The target was an HxlR-type helix-turn-helix domain protein from the Bacteroidota/Chlorobiota group, and the binder was a nanobody, numbered here sequentially along its chain.

Target: MFVCSPETCPVTYTTSIIGGRWKPIIIYLISEGICRFGDMQRSMPLITKTMLTQELRDLERNGIIHRQVFAEIPPRVEYSLTDWGKKTLPVLQAMAVWGNEFRAKQ

Starting nanobody: QVQLQESGGGLVQPGGSLRLSCAASGSISRIFEIGWYRQPPGKQREWVATIFSRGTTIYADSVKGRFAISRDNAKNTVYLQMNDLKPEDTAVYYCNAGHGGTDSWGQGTQVTVSS

Structure prediction before any mutation:
Amino acid sequence: MFVCSPETCPVTYTTSIIGGRWKPIIIYLISEGICRFGDMQRSMPLITKTMLTQELRDLERNGIIHRQVFAEIPPRVEYSLTDWGKKTLPVLQAMAVWGNEFRAKQ
Amino acid sequence: QVQLQESGGGLVQPGGSLRLSCAASGSISRIFEIGWYRQPPGKQREWVATIFSRGTTIYADSVKGRFAISRDNAKNTVYLQMNDLKPEDTAVYYCNAGHGGTDSWGQGTQVTVSS
Repeated sequence: MFVCSPETCPVTYTTSIIGGRWKPIIIYLISEGICRFGDMQRSMPLITKTMLTQELRDLERNGIIHRQVFAEIPPRVEYSLTDWGKKTLPVLQAMAVWGNEFRAKQ
Repeated sequence: QVQLQESGGGLVQPGGSLRLSCAASGSISRIFEIGWYRQPPGKQREWVATIFSRGTTIYADSVKGRFAISRDNAKNTVYLQMNDLKPEDTAVYYCNAGHGGTDSWGQGTQVTVSS
């Protein structure tokens, strides 16, 4: 009987929330203090505005980031990591260590 | 396009220390990540450490606790402080800015730890 599925695998569940091409980069950028939409877009020149908007919404919906609007003229919007968002950092750092070691040997 | 130049290598006894420098020809303040790599004699190149734009660092297990990477944006330089050096740390050391589009490697700087 085959029992391994996305619904039961915690690794697959994790990647459904913080995986993909952009979500890890966005989490790292926010952790480094790059927390406004325009600054993120400048740090990721290949991302479209539509894609960045969708990625941020997904991360917010899943409780990884928090979006705050400051009452200024014009309004200032900043993103920050939630407590759960901060807990993703050791996971992403472990992936980066593995990726750096694997890439160096290629 | 930022050009990188490694320096600070040399011959050192086991247990000793060295500080490597990676000087950039242009500003490093907006380079997202800069890393140190090494190639031991007769072996494949391996990753050593990475520093991100705002100072977060990650290390290979073999150097964790002994090496420290840092950056000085005003001097456009990244450093690798190597303490408690061991013979297995003998290698040519390279720095590389993987952000910004070049895969070229410089000549590196030789570190030799003689027992």

The site was largely helical. On one side, binder Phe32 lay against target Tyr28 and Leu29, while binder Arg54 and Thr56 hydrogen-bonded to target Glu32. On the other, binder Tyr37, Trp47, Thr50 and Ile58 met the target helix spanning Ala96 to Ala104. All structures, and all gains or losses in binding, were computed rather than measured. Each variant was built from and compared with the best design so far, termed the reference.

## Variant 1

Thr50Val/Phe52Val/Ile58Asp was predicted to diminish binding. No reliable pose emerged, so the cause was uncertain. Val50 could not keep threonine's hydrogen bond to target Asn100, and Asp58 put a charge where isoleucine had covered nonpolar target Ala96 and Val97.

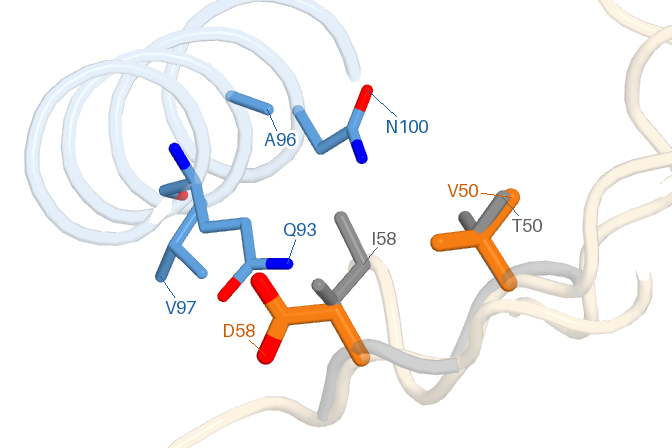
Ile58Asp and Thr50Val overlaid on the earlier pose near target Ala96, Val97 and Asn100, with old side chains gray, new ones orange and target residues blue. In every panel, a dashed line is a polar contact in that particular model; the discussion ignores those that don't recur across predictions.

## Variant 2

Phe32Ile/Tyr59Gly/Gly98Leu was superior by the score and became the reference. Ile32 still lay against target Tyr28 and Leu29, and positions 59 and 98 made no stable contact before or after. Elsewhere, binder Phe52 settled against target Tyr28, and binder Asp103 formed a salt bridge with target Arg103. The effect may have been indirect, and no single edit could be credited.

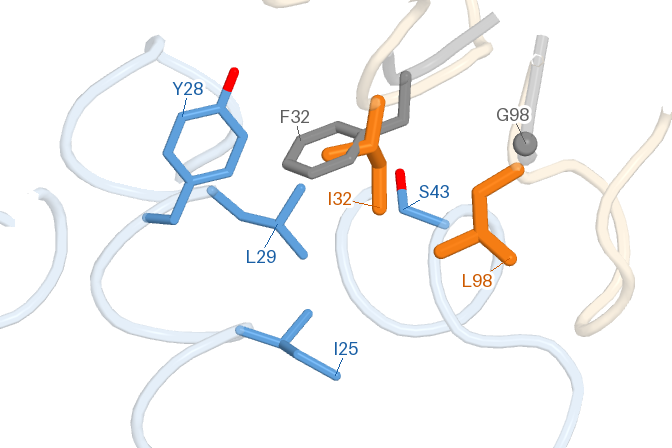
Phe32Ile and Gly98Leu with target Ile25, Tyr28, Leu29 and Ser43.

## Variant 3

Phe52Leu/Thr56Ile/Asp103Ile was predicted to be harmful. It removed the ring resting on target Tyr28, the hydroxyl bonded to target Glu32 and the charge paired with target Arg103. Any of these might have mattered, but the complex could not be modelled with confidence.

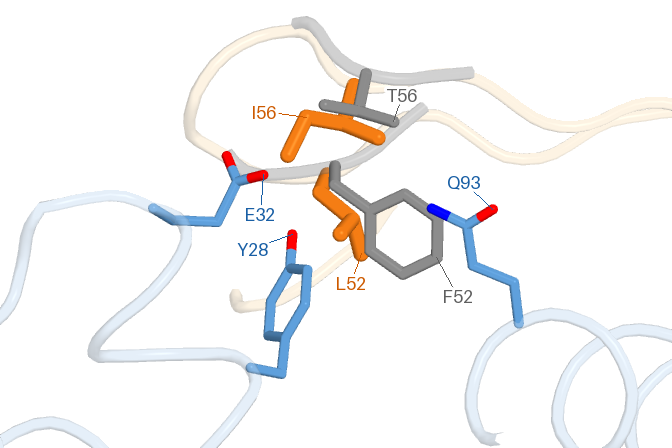
Thr56Ile and Phe52Leu overlaid on the earlier pose near target Tyr28, Glu32 and Gln93.

## Variant 4

Asp103Thr, in CDR3, was inferior by the score. Although the pose was uncertain, neutral threonine cannot form a salt bridge, so this lone edit suggested that the pairing with target Arg103 was useful.

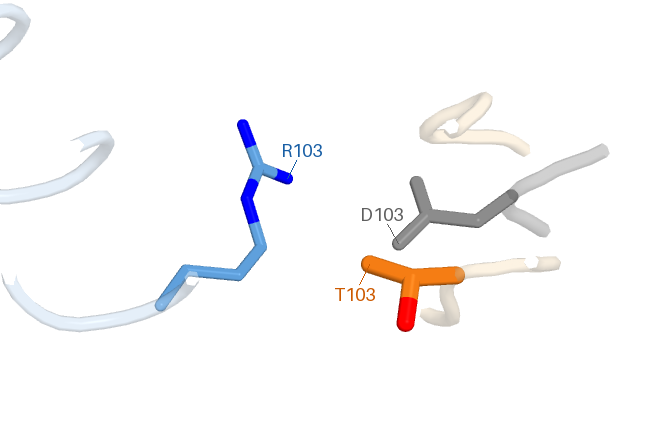
Asp103Thr beside target Arg103.

## Variant 5

Phe52Trp was predicted to be harmless, leaving binding about unchanged, and was not adopted. Tryptophan rested on target Tyr28 as phenylalanine had, so this CDR2 position appeared to accept a larger ring without benefiting from it.

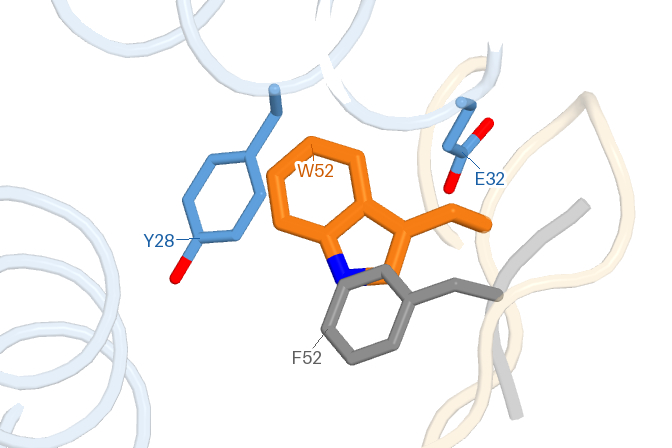
Phe52Trp with target Tyr28 and Glu32.

## Variant 6

Ile32Pro/Arg54Pro/Gly55Asp diminished predicted binding. With no dependable pose, explanations were tentative. Proline restricts loop shape and lacks a backbone NH, which could have disturbed the contacts of position 32 with target Tyr28 and Leu29 and of position 54 with target Glu32. Asp55 also added negative charge near that glutamate.

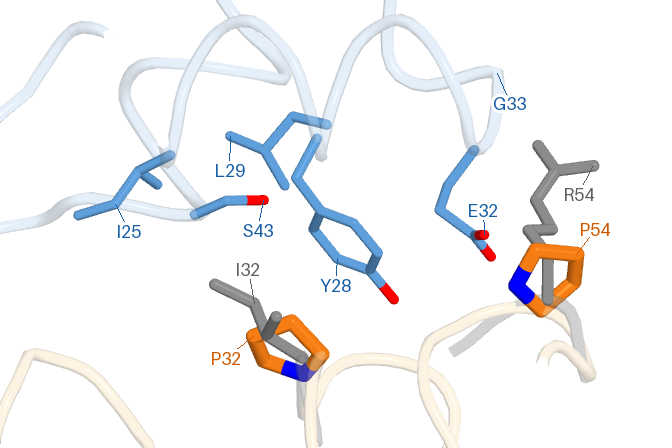
Arg54Pro and Ile32Pro overlaid on the earlier pose near target Tyr28, Leu29 and Glu32.

## Variant 7

Thr50Pro/Phe52Trp/Gly55Tyr was far inferior by the score, and its placement on the target was unresolved. Because Trp52 had been tolerated alone, suspicion fell on Pro50, which removed the hydroxyl bonded to target Asn100, and on Tyr55, which added bulk beside target Glu32.

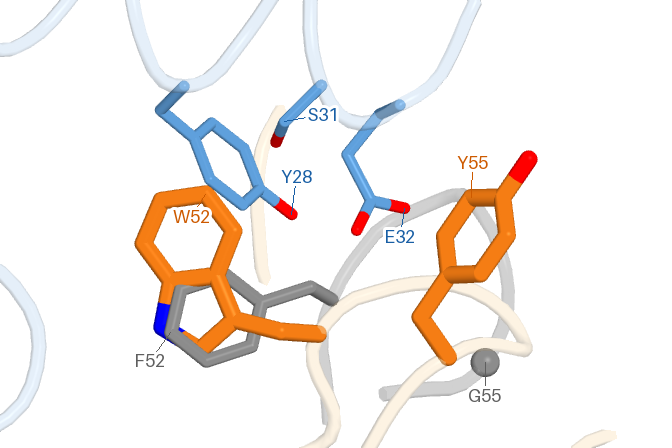
Phe52Trp and Gly55Tyr overlaid on the earlier pose near target Tyr28, Ser31 and Glu32.

## Variant 8

Glu33Gln/Arg54Gly was predicted to boost binding, and both edits were carried forward. Gln33 only grazed target Asn100 and Arg103, giving up glutamate's salt bridge to the latter. Gly54 kept a backbone hydrogen bond to target Glu32 but lost arginine's other contacts there. These losses did not explain the gain, although glycine may have eased the CDR2 turn.

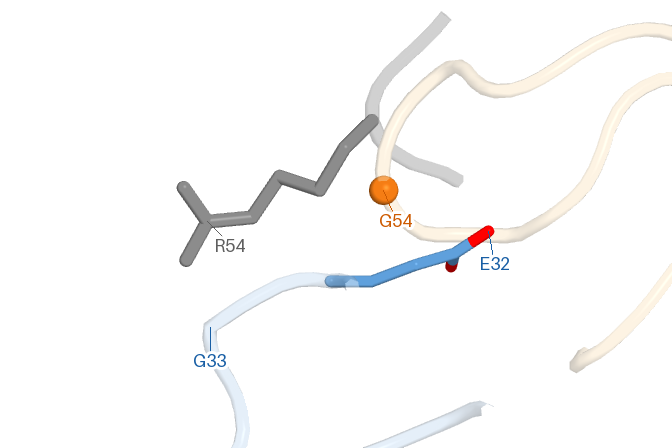
Arg54Gly with target Glu32 and Gly33.

## Variant 9

Arg30Asn/Ser53Arg/Thr56Ser was predicted to boost binding greatly and replaced the reference. Ser53 had only skimmed the surface, whereas Arg53 lay along target Ile34, formed a salt bridge with Asp39 and hydrogen-bonded to Ser43 and the Asp39 backbone. Its long, positively charged side chain seemed suited to crossing a nonpolar patch to reach an acid.

Binder Asn30 met target Arg42 and made a backbone hydrogen bond to Ser43, which the old arginine had only brushed. Binder Ser56 kept the bond to target Glu32 and added one to Tyr28, while the backbones of binder Gly55 and Ser56 also engaged Glu32. The three edits shared the credit.

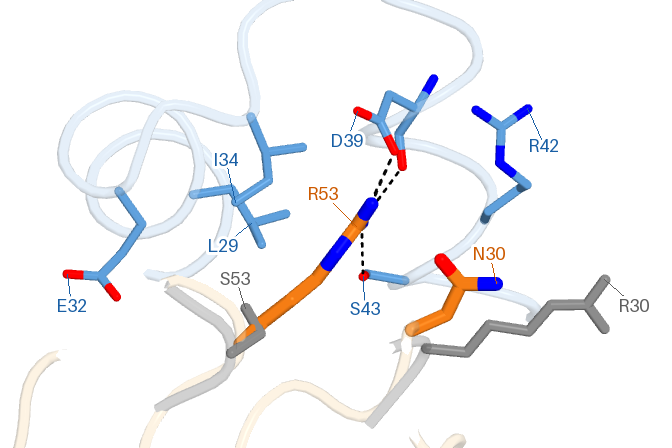
Ser53Arg and Arg30Asn with target Ile34, Asp39, Arg42 and Ser43.

## Variant 10

Phe52Tyr/Arg53Glu/Ser56Gly was predicted to be very harmful. Glu53 lost arginine's network, plausibly because target Asp39 repelled it. Tyr52 left target Tyr28, Gly56 lost serine's hydrogen bonds, and binder Asn30 came away from target Arg42 and Ser43.

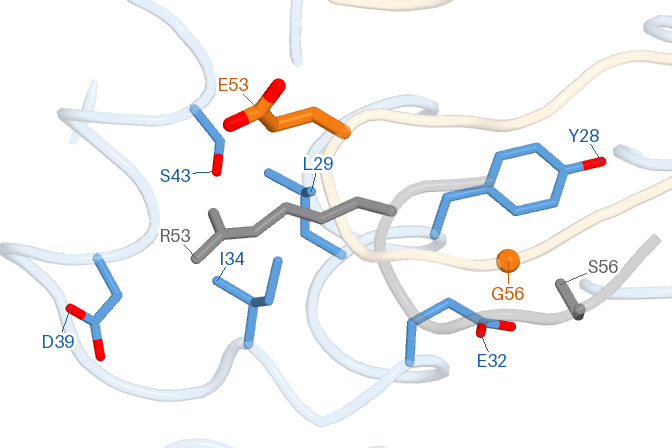
Arg53Glu and Ser56Gly with target Tyr28, Glu32, Asp39 and Ser43.

## Variant 11

Ile32Phe, which restored the starting CDR1 residue, was predicted to be helpful and was retained. In the reference, isoleucine had come to rest on target Ser43, whereas phenylalanine covered target Ile25, Tyr28 and Leu29, probably filling that hydrophobic patch better. Binder Arg53 also gained contact with target Leu29, and binder Ile58 with target Ala96. Variant 2 may therefore have owed its gain to its other edits.

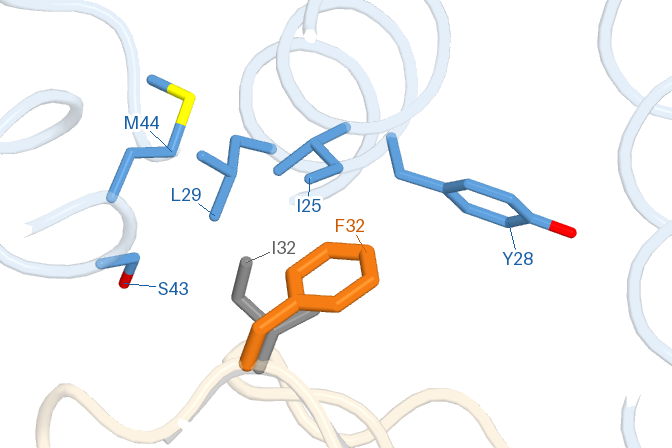
Ile32Phe with target Ile25, Tyr28, Leu29 and Ser43.

## Variant 12

Asn30Arg/Arg53Ser sharply diminished predicted binding. Ser53 was evidently too short to reach target Asp39, and Arg30 found no lasting partner, perhaps being repelled by target Arg42. Binder Phe32, Gly54 and His99 lost contacts too. Reversing these two edits supported their joint role in variant 9 without separating them.

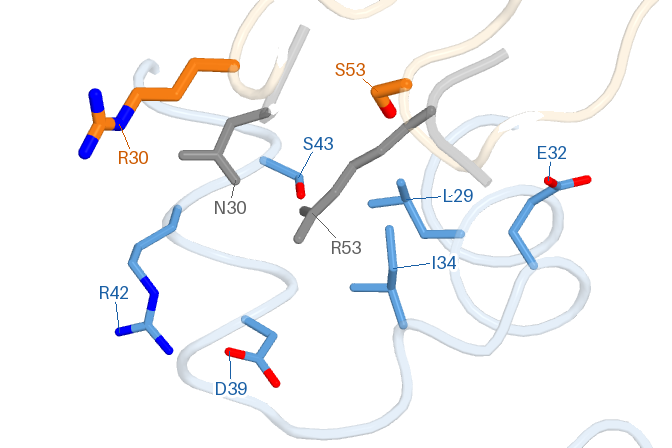
Arg53Ser and Asn30Arg with target Ile34, Asp39, Arg42 and Ser43.

## Variant 13

By the score, Phe52Gly was inferior. The ring's contact with target Tyr28 disappeared, as did that of binder Ile58 with target Ala96. New contacts from binder Arg53 and Ser56 to target Glu32 apparently did not compensate. Together with the neutral tryptophan edit, this suggested that position 52 needed nonpolar bulk.

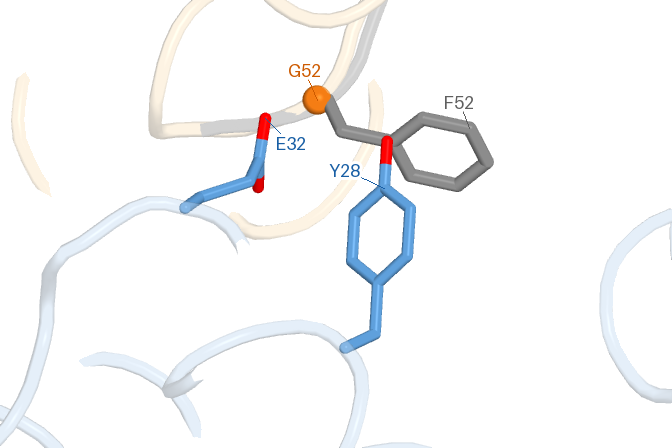
Phe52Gly with target Tyr28 and Glu32.

## Variant 14

Asn30Arg/Arg53Ser/Gly54Arg proved far inferior by the score. As in variant 12, positions 30 and 53 lost their hold on target Asp39, Arg42 and Ser43. Arg54 lay against target Glu32 and Ile34 and bonded to the Glu32 backbone, but an arginine one position along did not recover the salt bridge.

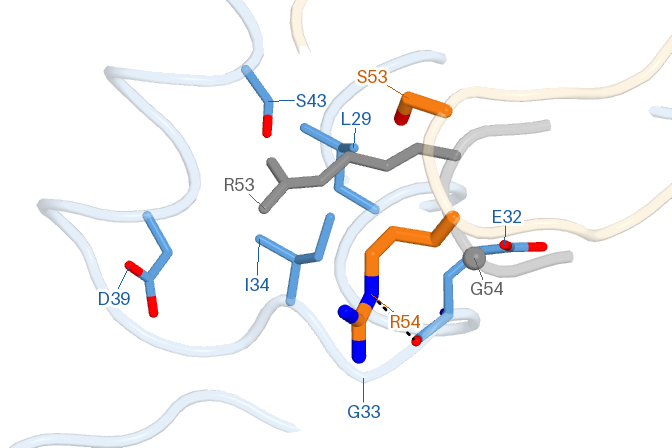
Arg53Ser and Gly54Arg with target Glu32, Ile34, Asp39 and Ser43.

## Variant 15

Arg53Val/Asp103Trp was predicted to diminish binding severely. Val53 leaned on target Glu32 and Trp103 on target Arg103, but both salt bridges were gone, along with hydrogen bonds from binder Asn30 and Asn96. Nonpolar contact seemed a poor substitute for charge pairing at these sites.

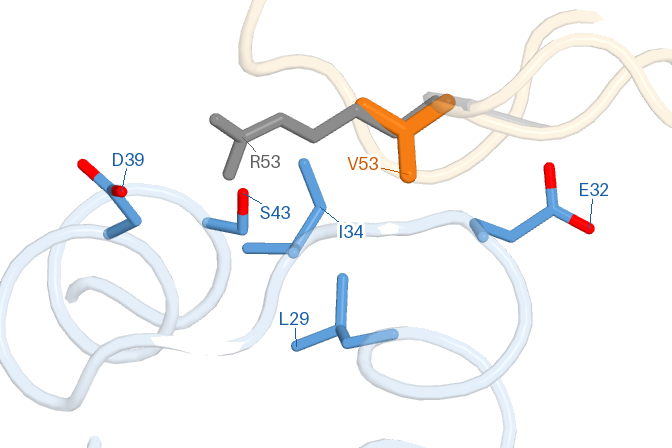
Arg53Val with target Glu32, Ile34, Asp39 and Ser43.

## Variant 16

Phe32Pro/Ser56Asp/Gly101Pro was predicted to be highly harmful. Pro32 left the target's hydrophobic patch, and Asp56 lost the bonds to target Glu32, possibly through charge repulsion. Pro101 pressed on target Leu46, which glycine had only grazed, but binder Asn30 and Arg53 lost contacts.

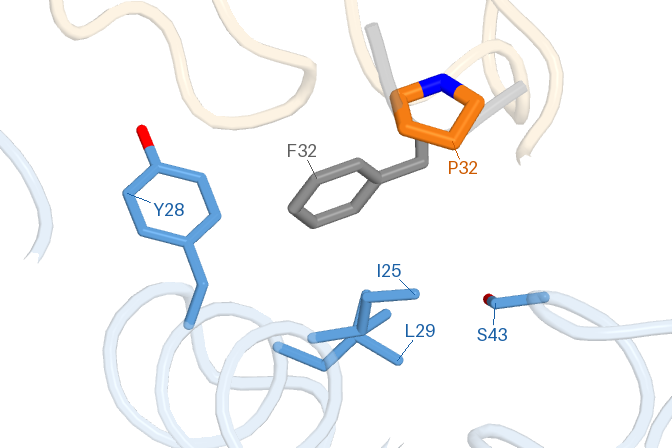
Phe32Pro with target Ile25, Tyr28, Leu29 and Ser43.

## Variant 17

With Phe32His/Gly101Arg, predicted binding fell steeply. The more polar His32 bonded to the backbone of target Ser43 instead of covering Ile25, Tyr28 and Leu29, and Arg101 made no stable contact. Binder Asn30 and Arg53 again lost contacts, hinting that Phe32 helped position its neighbours, although the edit at 101 could also have contributed.

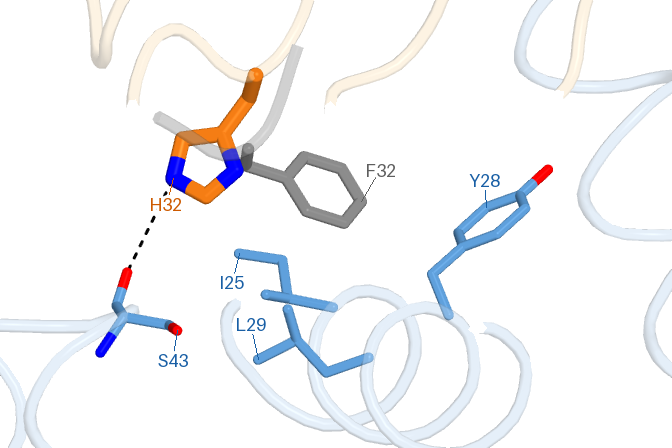
Phe32His with target Ile25, Tyr28, Leu29 and Ser43.

## The resulting design

Variant 11 was the best overall. It was far superior to the start by the score and had a confidently modelled interface. It carried Arg30Asn/Glu33Gln/Ser53Arg/Arg54Gly/Thr56Ser/Tyr59Gly/Gly98Leu.

Final nanobody: QVQLQESGGGLVQPGGSLRLSCAASGSISNIFQIGWYRQPPGKQREWVATIFRGGSTIGADSVKGRFAISRDNAKNTVYLQMNDLKPEDTAVYYCNALHGGTDSWGQGTQVTVSS

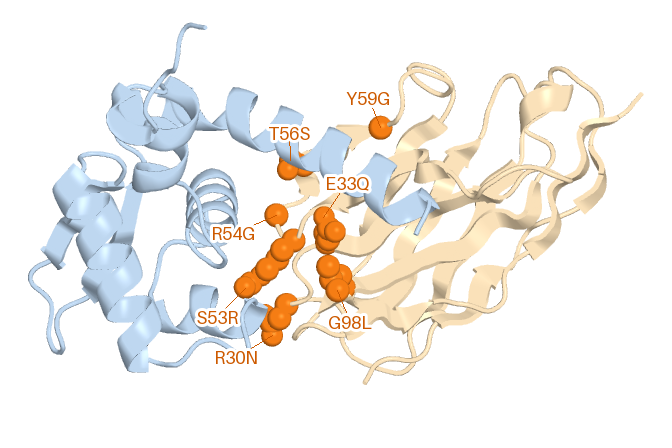
The final complex, with the target pale blue, the binder pale orange and side chains that differ from the start as orange spheres.

## What the predictions favored

Single edits gave the clearest preferences: binder Phe32 on target Ile25, Tyr28 and Leu29, a nonpolar aromatic ring (phenylalanine or tryptophan) at binder position 52 against target Tyr28, and binder Asp103 opposite target Arg103.

Combined edits pointed to arginine at binder position 53, reaching target Asp39, and neutral asparagine at 30, beside target Arg42 and Ser43. They also favored a small-residue turn, binder Gly54, Gly55 and Ser56, offering backbone and hydroxyl hydrogen bonds to target Glu32. Binder Tyr37, Trp47, Thr50 and Ile58 stayed on the target helix around Asn100, joined by Gln44 and Arg45 near its end, although none was tested alone.

The predictions argued against giving up the salt bridges at 53 and 103 or the rings at 32 and 52. More tentatively, they disfavored acids facing target Glu32 or Asp39, arginine beside target Arg42, and proline in the contacting parts of CDR1 and CDR2.